Target, a glycolipid-binding protein from Actinomycetes (possibly a single domain): MTTRVVAWRRADEDAGHSLARMERRPGGWLFHGTEVLAGPETLLACSFRVEVDDACATRSVEVTAVSAAGERRLVLAAGDDRRWTRDGEPDPALDGCVDVDVAATPLTNTLPIRRLAGLAAGEEVVTPVAWVDVPALGVTRVDQTYRRLGERSWRYSDDAHGAFELTVDDDGLVVDYTGMSTRVAG

Starting design, a 68-residue minibinder: MRFTEEEAKAIQKVINAIIDALYEKLDSLPEGSPEAQAVKEQIAKHLRYMLRFQRNPTLEHAKKALFG

Here is the predicted structure of the unmutated complex.
Amino acid sequence: MTTRVVAWRRADEDAGHSLARMERRPGGWLFHGTEVLAGPETLLACSFRVEVDDACATRSVEVTAVSAAGERRLVLAAGDDRRWTRDGEPDPALDGCVDVDVAATPLTNTLPIRRLAGLAAGEEVVTPVAWVDVPALGVTRVDQTYRRLGERSWRYSDDAHGAFELTVDDDGLVVDYTGMSTRVAG
Amino acid sequence: MRFTEEEAKAIQKVINAIIDALYEKLDSLPEGSPEAQAVKEQIAKHLRYMLRFQRNPTLEHAKKALFG
């Protein structure tokens, strides 16, 4: 399999939609997508590209967000030694993070799920992520716990944002993200 | 009425505790039972409102996230 395109509908907004593409590349994968939230109290769009290596460790991230506050752009990069830059400048607070987690999309949850595919049901791992808030595009290190519940079921959590359950397909792409997103195509 | 960042963080901790208790209840129930399905639906409702609260920390959103 070399390319997947999937779409989700948001459950937490009246008019919220997601489209994402996963593409095999030499030495890794490219994930990119777009989120639109258009409800009475939320109006934003976010586009993102994430390049990862064969182990789904993040190499580069580009995020653009548009909201009432204007347009913002973020570029992150990480080397094999897991040292990160933010907009071209070293950011030691992010060093050691493996994954990016872009808060507006279920797509980036695929990254740790694919890397942790060897976990048995009931097992869990704490993994550091570079957590990207949307639409402000602030970045912080967050330690997330990923627990495998079954063949296609996971629960992940962190102290700041709570706990969520996911179901995924054979590629690790989200089918259902409880309370946030449900797959509608692809 | 919007909460400050510090107030929103404190409210978020309470929301997390409520949802954690629901996950504990879910984990104690037979998979696929009507009782487990009802708890799953309650969790989903709390999470939808929690996500709205995180984007816009108003009193209205906090009440819905806390109580469904």
């Amino acid at each position: 399999m070399t390319t997947r395109v999937v779409a989700w509908r948001r459950a937490d907004e009246d008019a919220g939609h997601s489209l994402a593409r996963m593409e095999r590349r030499p030495g890794g994968w490219l994930f990119h997508g777009t989120e639109v939230l258009a409800g009475p109290e939320t109006l934003l769009a976010c586009s993102f590209r994430v390049e990862v290596d064969d182990a789904c460790a993040t190499r580069s991230v580009e995020v653009t967000a548009v909201s009432a506050a204007g347009e913002r752009r973020l570029v992150l990069a990480a080397g094999d030694d897991r040292r990160w830059t933010r907009d071209g400048e070293p950011d030691p607070a992010l060093d050691g993070c493996v994954d990016v987690d872009v808060a507006a999309t279920p797509l980036t949850n695929t990254l740790p799920i694919r890397r942790l595919a060897g976990l048995a049901a009931g097992e869990e791992v704490v993994t550091p992520v570079a957590w990207v808030d949307v639409p402000a595009l602030g970045v912080t290190r967050v330690d997330q716990t990923y627990r495998r519940l079954g063949e296609r079921s996971w629960r992940y959590s962190d102290d700041a944002h709570g706990a969520f359950e996911l179901t995924v397909d054979d590629d690790g792409l989200v089918v259902d993200y409880t309370g946030m997103s449900t797959r509608v195509a692809g | 009425m919007r909460f400050t960042e510090e107030e929103a963080k404190a409210i978020q901790k309470v929301i997390n505790a409520i949802i954690d208790a629901l996950y504990e209840k879910l984990d104690s129930l037979p998979e696929g039972s009507p009782e487990a399905q009802a708890v799953k639906e309650q969790i989903a409702k709390h999470l939808r409102y929690m996500l709205r609260f995180q984007r816009n920390p108003t009193l209205e959103h906090a009440k819905k996230a806390l109580f469904g």

The site has two sides. Binder helix 1 lies along target Arg155 and Asp159 to Glu165. Helix 2 reaches from target Phe164 and Met180 to the acidic loop carrying Asp12 and Glu13, while the binder's next loop and helix 3 meet target Glu41. All structures and binding outcomes here are computed, not measured. Each trial edits the incumbent, the best design so far.

## Trial 1: positions 50 and 55

After p.Met50Leu and p.Arg55Gln, predicted binding deteriorates sharply. In the incumbent, Met50 rests on target Phe164, and Arg55 forms salt bridges with target Asp12 and Glu13. The variant has no reliable placement on the target. Neutral glutamine cannot keep those bridges, a plausible cost, but the two edits are not separated.

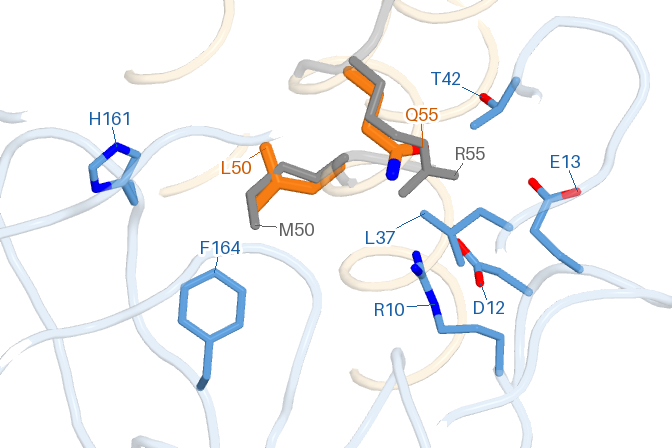
Edits p.Arg55Gln and p.Met50Leu, with old side chains gray, new ones orange, and target residues, including Asp12, Glu13 and Phe164, blue. Only one of the repeated predictions is pictured each time, with dashes for its possible hydrogen bonds; some don't hold up in repeat predictions, and the text doesn't count them.

## Trial 2: position 23

The p.Tyr23Phe variant loses much of its predicted affinity. Binder Tyr23 lies against target Arg155, Ala163 and Glu165 and hydrogen bonds to the Ala163 backbone. Phenylalanine keeps the ring without the hydroxyl. That may matter in this background, but the modelled complex is too uncertain to establish a cause.

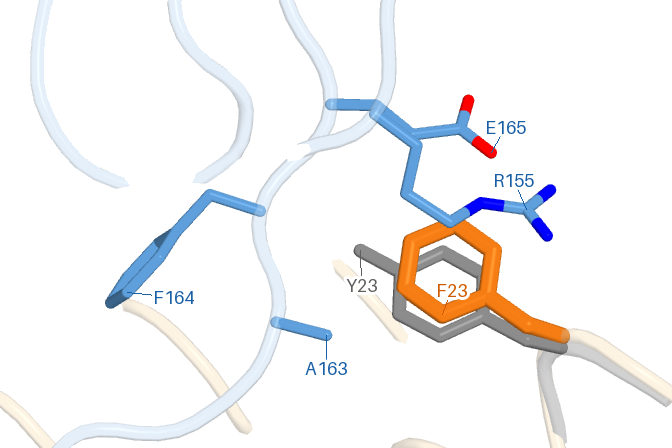
Edit p.Tyr23Phe overlaid on the incumbent's pose, beside target Arg155, Ala163, Phe164 and Glu165.

## Trial 3: positions 12 and 61

In silico, p.Gln12Val with p.His61Tyr should lower affinity greatly. Binder Gln12 only grazes target Ala160 to Gly162, while binder His61 hydrogen bonds to target Glu41. Valine is less suited to helices and tyrosine adds bulk, but without a trustworthy structure neither can be singled out.

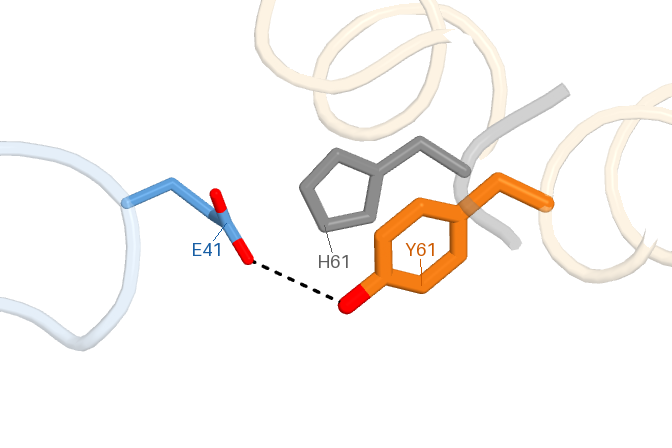
Edit p.His61Tyr beside target Glu41.

## Trial 4: position 19

By prediction, p.Ile19Thr is likely an improvement, and the variant becomes the incumbent. In helix 1, isoleucine scarcely reaches target Ala163, whereas threonine settles against it, perhaps because a smaller side chain allows a closer fit. The gain comes even though binder Tyr23 loses its hydrogen bond to that alanine's backbone and binder Arg55 trades packing on target Leu37 for Glu13.

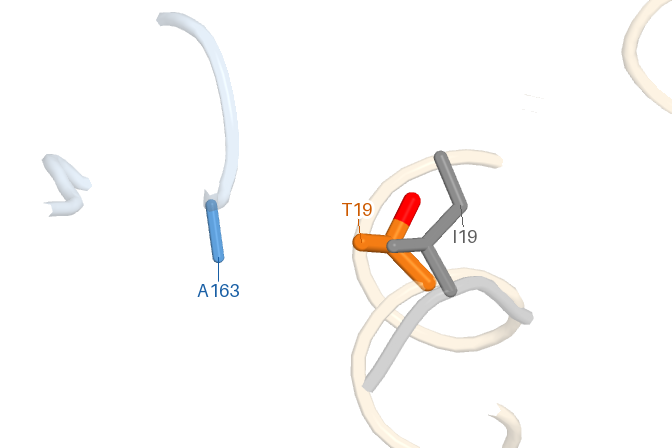
Edit p.Ile19Thr beside target Ala163.

## Trial 5: position 12

Note on p.Gln12Thr: it severely weakens predicted affinity. Binder Gln12 merely brushes target Ala160 and His161, yet the variant cannot be docked with confidence. The contacts do not explain this. Threonine, like valine, is beta-branched and may unsettle helix 1.

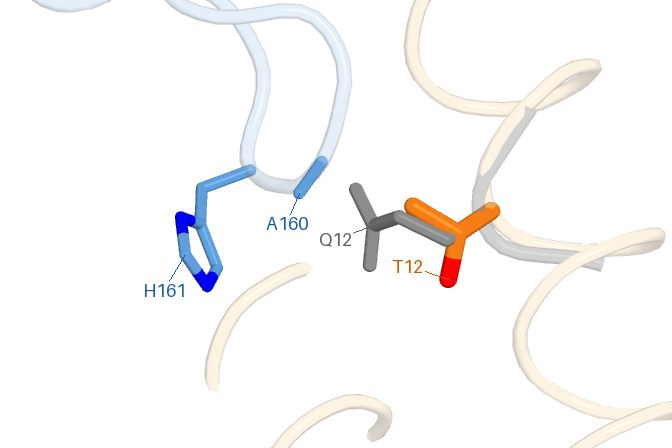
Edit p.Gln12Thr beside target Ala160 and His161.

## Trial 6: positions 51 and 56

After p.Leu51Pro and p.Asn56Asp, modelled binding deteriorates badly. Binder Leu51 sits against target Asp12, Phe164 and Met180, and binder Asn56 hydrogen bonds to target Glu41. No dependable arrangement emerges for the variant. Proline could disrupt helix 2, and aspartate in the loop could repel Glu41.

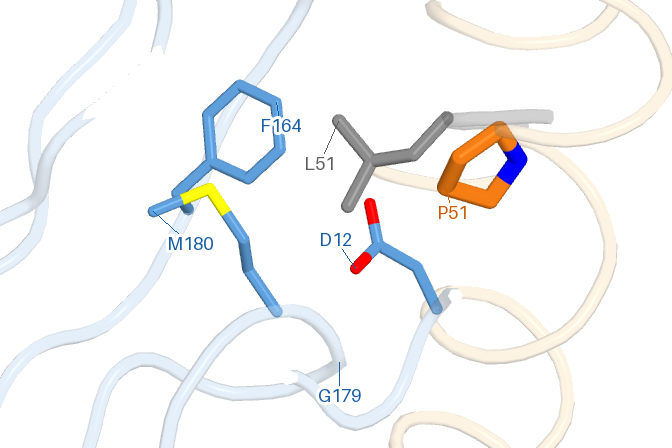
Edit p.Leu51Pro overlaid on the incumbent's pose, beside target Asp12, Phe164, Gly179 and Met180.

## Trial 7: positions 47 and 48

The variant with p.Leu47Tyr and p.Arg48Leu suffers a large loss of computed affinity. In helix 2, Leu47 contacts target Phe164 and Thr178, and Arg48 leans on target Ala11 and Asp12. Tyrosine may be too large, or leucine too nonpolar for the acidic loop; the variant's position is too uncertain to tell.

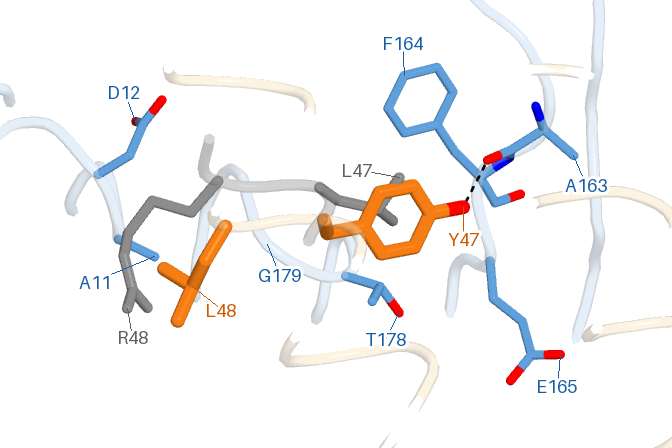
Edits p.Leu47Tyr and p.Arg48Leu near target Ala11, Asp12, Phe164 and Thr178.

## Trial 8: position 55

In silico, p.Arg55Lys should lower affinity steeply. Lysine keeps the salt bridge to target Asp12 and pairs with Asp14 instead of Glu13. However, binder positions 52 and 55 both lose their hydrogen bonds to the Asp12 backbone. Charge alone seems insufficient: arginine's broad guanidinium group can engage carboxylates and backbone together.

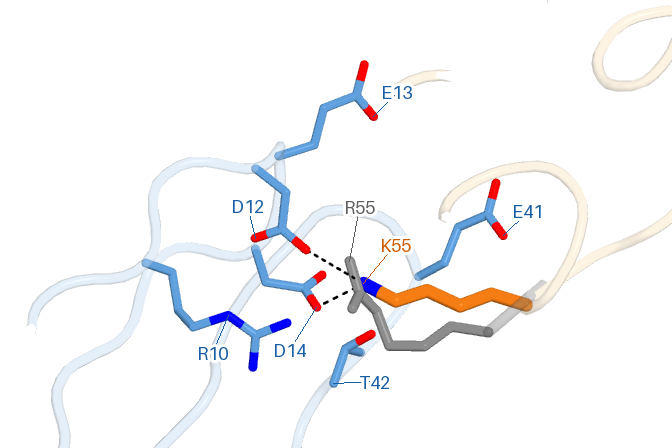
Edit p.Arg55Lys near target Arg10, Asp12, Glu13 and Asp14.

## Trial 9: positions 16 and 61

Combining p.Asn16His and p.His61Glu is likely a major setback for predicted binding. In the incumbent, Asn16 hydrogen bonds to the backbone of target Asp159 and Gly162, and His61 to target Glu41. The new contacts are unresolved. A ring may not fit where the small amide does, and glutamate would face another acid.

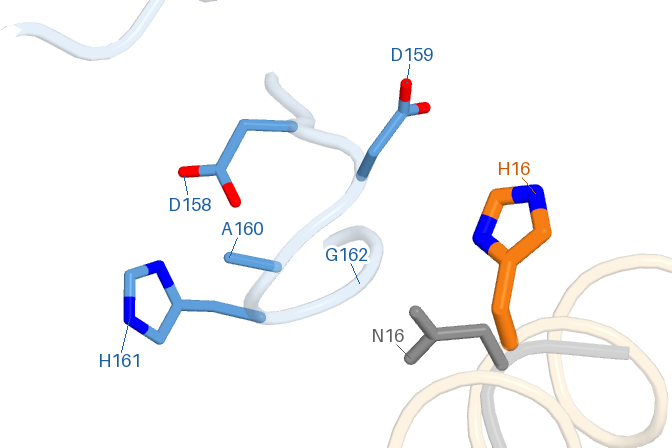
Edit p.Asn16His overlaid on the incumbent's pose, beside target Asp158 to Gly162.

## Trial 10: position 48

Note on p.Arg48Tyr: it weakens modelled affinity. Tyrosine still lies on target Ala11 and Asp12 and adds a hydrogen bond to the Glu13 backbone, while binder Arg52 and Arg55 gain salt bridges. But binder Leu47 leaves target Phe164, and binder Leu51 and Arg52 lose their respective packing and backbone bond at target Asp12. These losses apparently outweigh the new polar contacts.

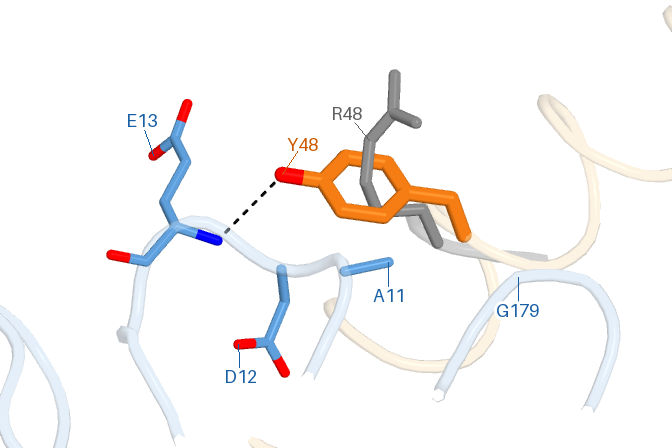
Edit p.Arg48Tyr beside target Ala11, Asp12, Glu13 and Gly179.

## Trial 11: position 60

After p.Glu60Lys, predicted binding improves, and the edit joins Thr19 in the incumbent. Glu60, in helix 3, has no stable target contact, and lysine just skims target Glu41. Binder Asn56 shifts its hydrogen bonding from the Glu41 side chain to that residue's backbone and target Thr42. A positive charge probably suits this acidic neighbourhood better.

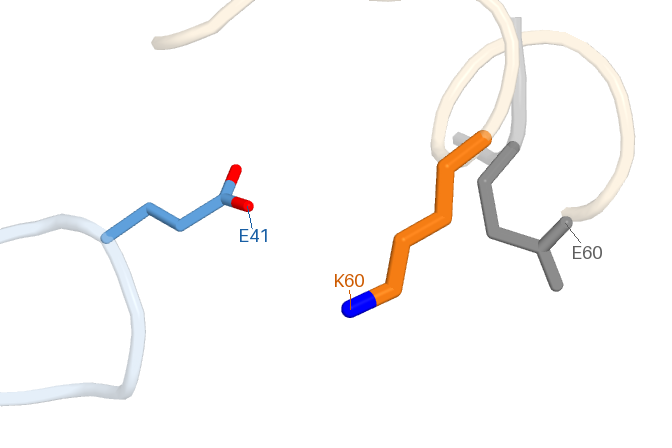
Edit p.Glu60Lys beside target Glu41.

## Trial 12: position 61

The p.His61Arg variant loses a great deal of predicted affinity. Binder His61 hydrogen bonds to target Glu41; arginine could in principle pair with that acid, yet yields no credible complex. Size and shape may count for more than charge here.

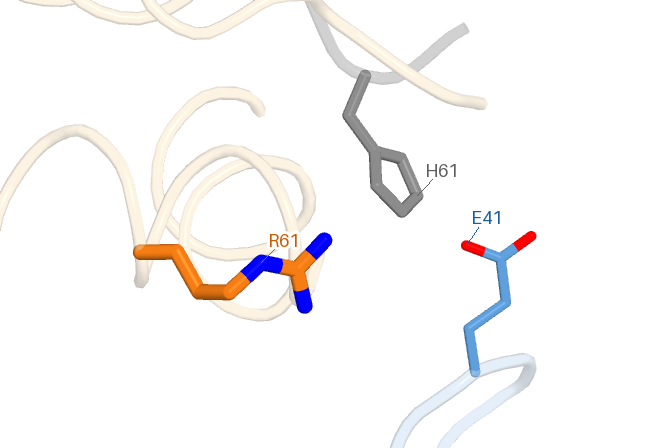
Edit p.His61Arg overlaid on the incumbent's pose, beside target Glu41.

## Trial 13: position 52

In silico, p.Arg52Asn should lower affinity drastically. Arginine hydrogen bonds to the backbone of target Asp12, whereas the shorter asparagine engages target Glu13. Binder Leu51 loses its Asp12 contact, and binder Arg55 gives up its Asp12 backbone bond and Glu13 salt bridge while gaining target Asp14. The edit appears to displace helix 2's wider network.

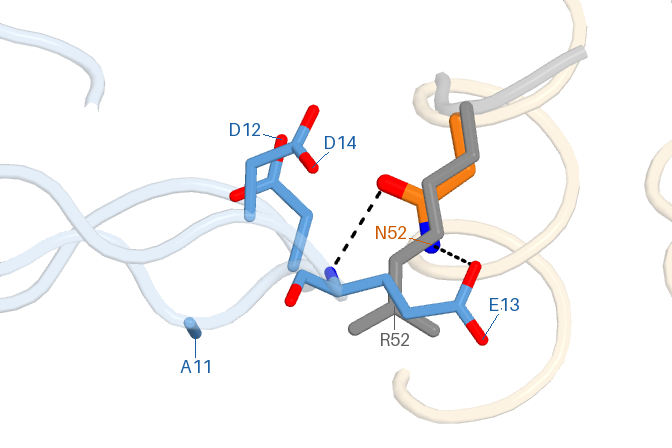
Edit p.Arg52Asn beside target Ala11 to Asp14.

## Trial 14: position 27

By prediction, p.Asp27Glu is likely a setback. The salt bridge from helix 1 to target Arg155 survives, and the close approach to like-charged target Glu165 disappears. Binder Tyr23, however, loses a hydrogen bond to the Glu165 backbone that it makes in this incumbent. The longer acid may disturb the local fit.

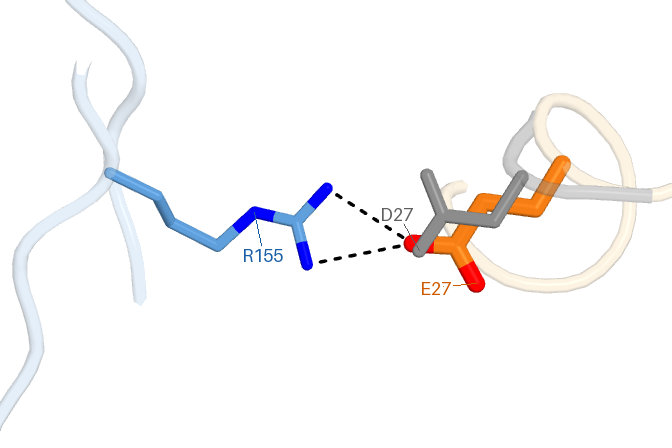
Edit p.Asp27Glu beside target Arg155.

## Trial 15: positions 48 and 61

Note on p.Arg48Met with p.His61Asn: the pair greatly weakens expected affinity. Methionine retains target Asp12 but loses Ala11 and Gly179, and asparagine reduces the hydrogen bond with target Glu41 to a glancing touch. Binder Leu51 and Arg52 lose Asp12 contacts as in trial 10, which hints at position 48 without isolating it.

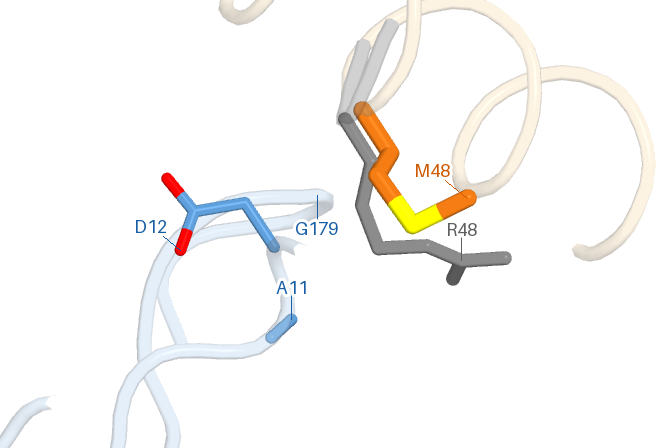
Edit p.Arg48Met beside target Ala11, Asp12 and Gly179.

## Trial 16: positions 10 and 23

After p.Ala10Glu and p.Tyr23Phe, computed binding improves, and both edits enter the incumbent. Binder position 10 makes no lasting target contact before or after. Phe23 gives up the backbone bond to target Glu165, keeps tyrosine's packing partners and adds target Phe164. The same substitution fares badly in trial 2, so its value seems to depend on binder Glu10, Thr19 or Lys60. Neither edit alone can take the credit.

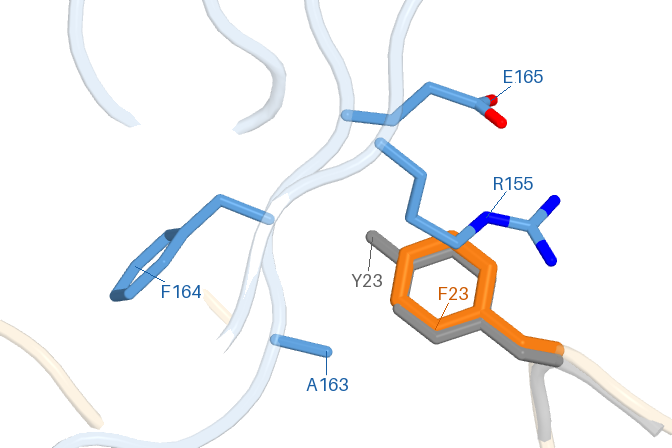
Edit p.Tyr23Phe beside target Arg155, Ala163, Phe164 and Glu165.

## Trial 17: positions 27 and 50

The variant with p.Asp27Gly and p.Met50Gly shows a steep fall in predicted affinity and has no well-defined binding position. The edits remove the side chains that pair with target Arg155 and cover target Phe164, and glycine may also loosen both helices.

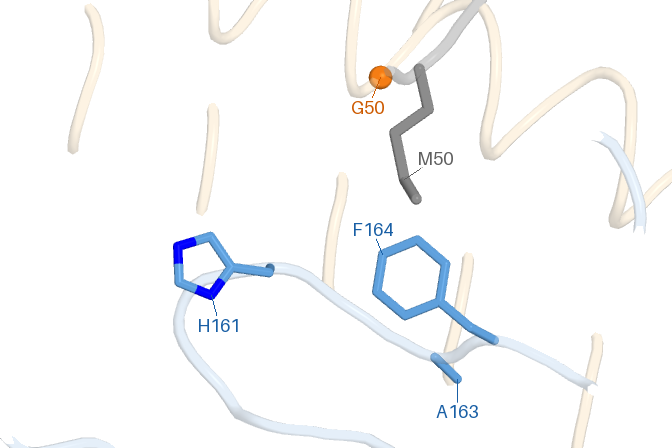
Edit p.Met50Gly beside target His161, Ala163 and Phe164.

## The resulting design

The best design, from trial 16, carries p.Ala10Glu, p.Ile19Thr, p.Tyr23Phe and p.Glu60Lys. It is predicted to bind far better than the start, with a confidently modelled interface.

Final sequence: MRFTEEEAKEIQKVINAITDALFEKLDSLPEGSPEAQAVKEQIAKHLRYMLRFQRNPTLKHAKKALFG

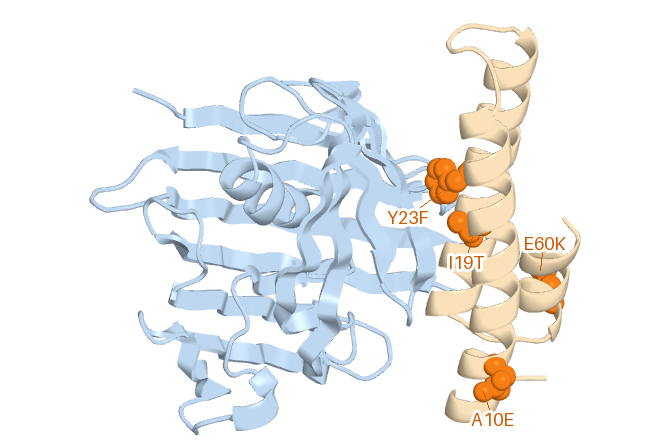
The final complex, target pale blue and binder pale orange, with side chains that differ from the start as orange spheres.

## What this target wants

On helix 1, the predictions favor a small amide, Asn16, against the target backbone, compact Thr19 on target Ala163, an aromatic ring at 23, and the short acid Asp27 opposite target Arg155. Phenylalanine at 23 is favored only alongside other edits.

On helix 2, they favor hydrophobic Leu47, Met50 and Leu51 around target Phe164, although these, like Asn16, are changed only in paired edits. Binder Gln54 bonds to the backbone of target His161 and is untested. Single edits support arginine at binder positions 48, 52 and 55, facing the target's Asp12 loop; even lysine is a poor substitute at 55. Near target Glu41 and Thr42, the favored binder residues are Asn56, Lys60 and His61, though His61 is not among the final modelled contacts.

The predictions argue against beta-branched residues at binder position 12 and against trading the target Asp12 backbone bonds for new salt bridges. Less directly, they disfavor proline or glycine in the interface helices and acids facing target Glu41.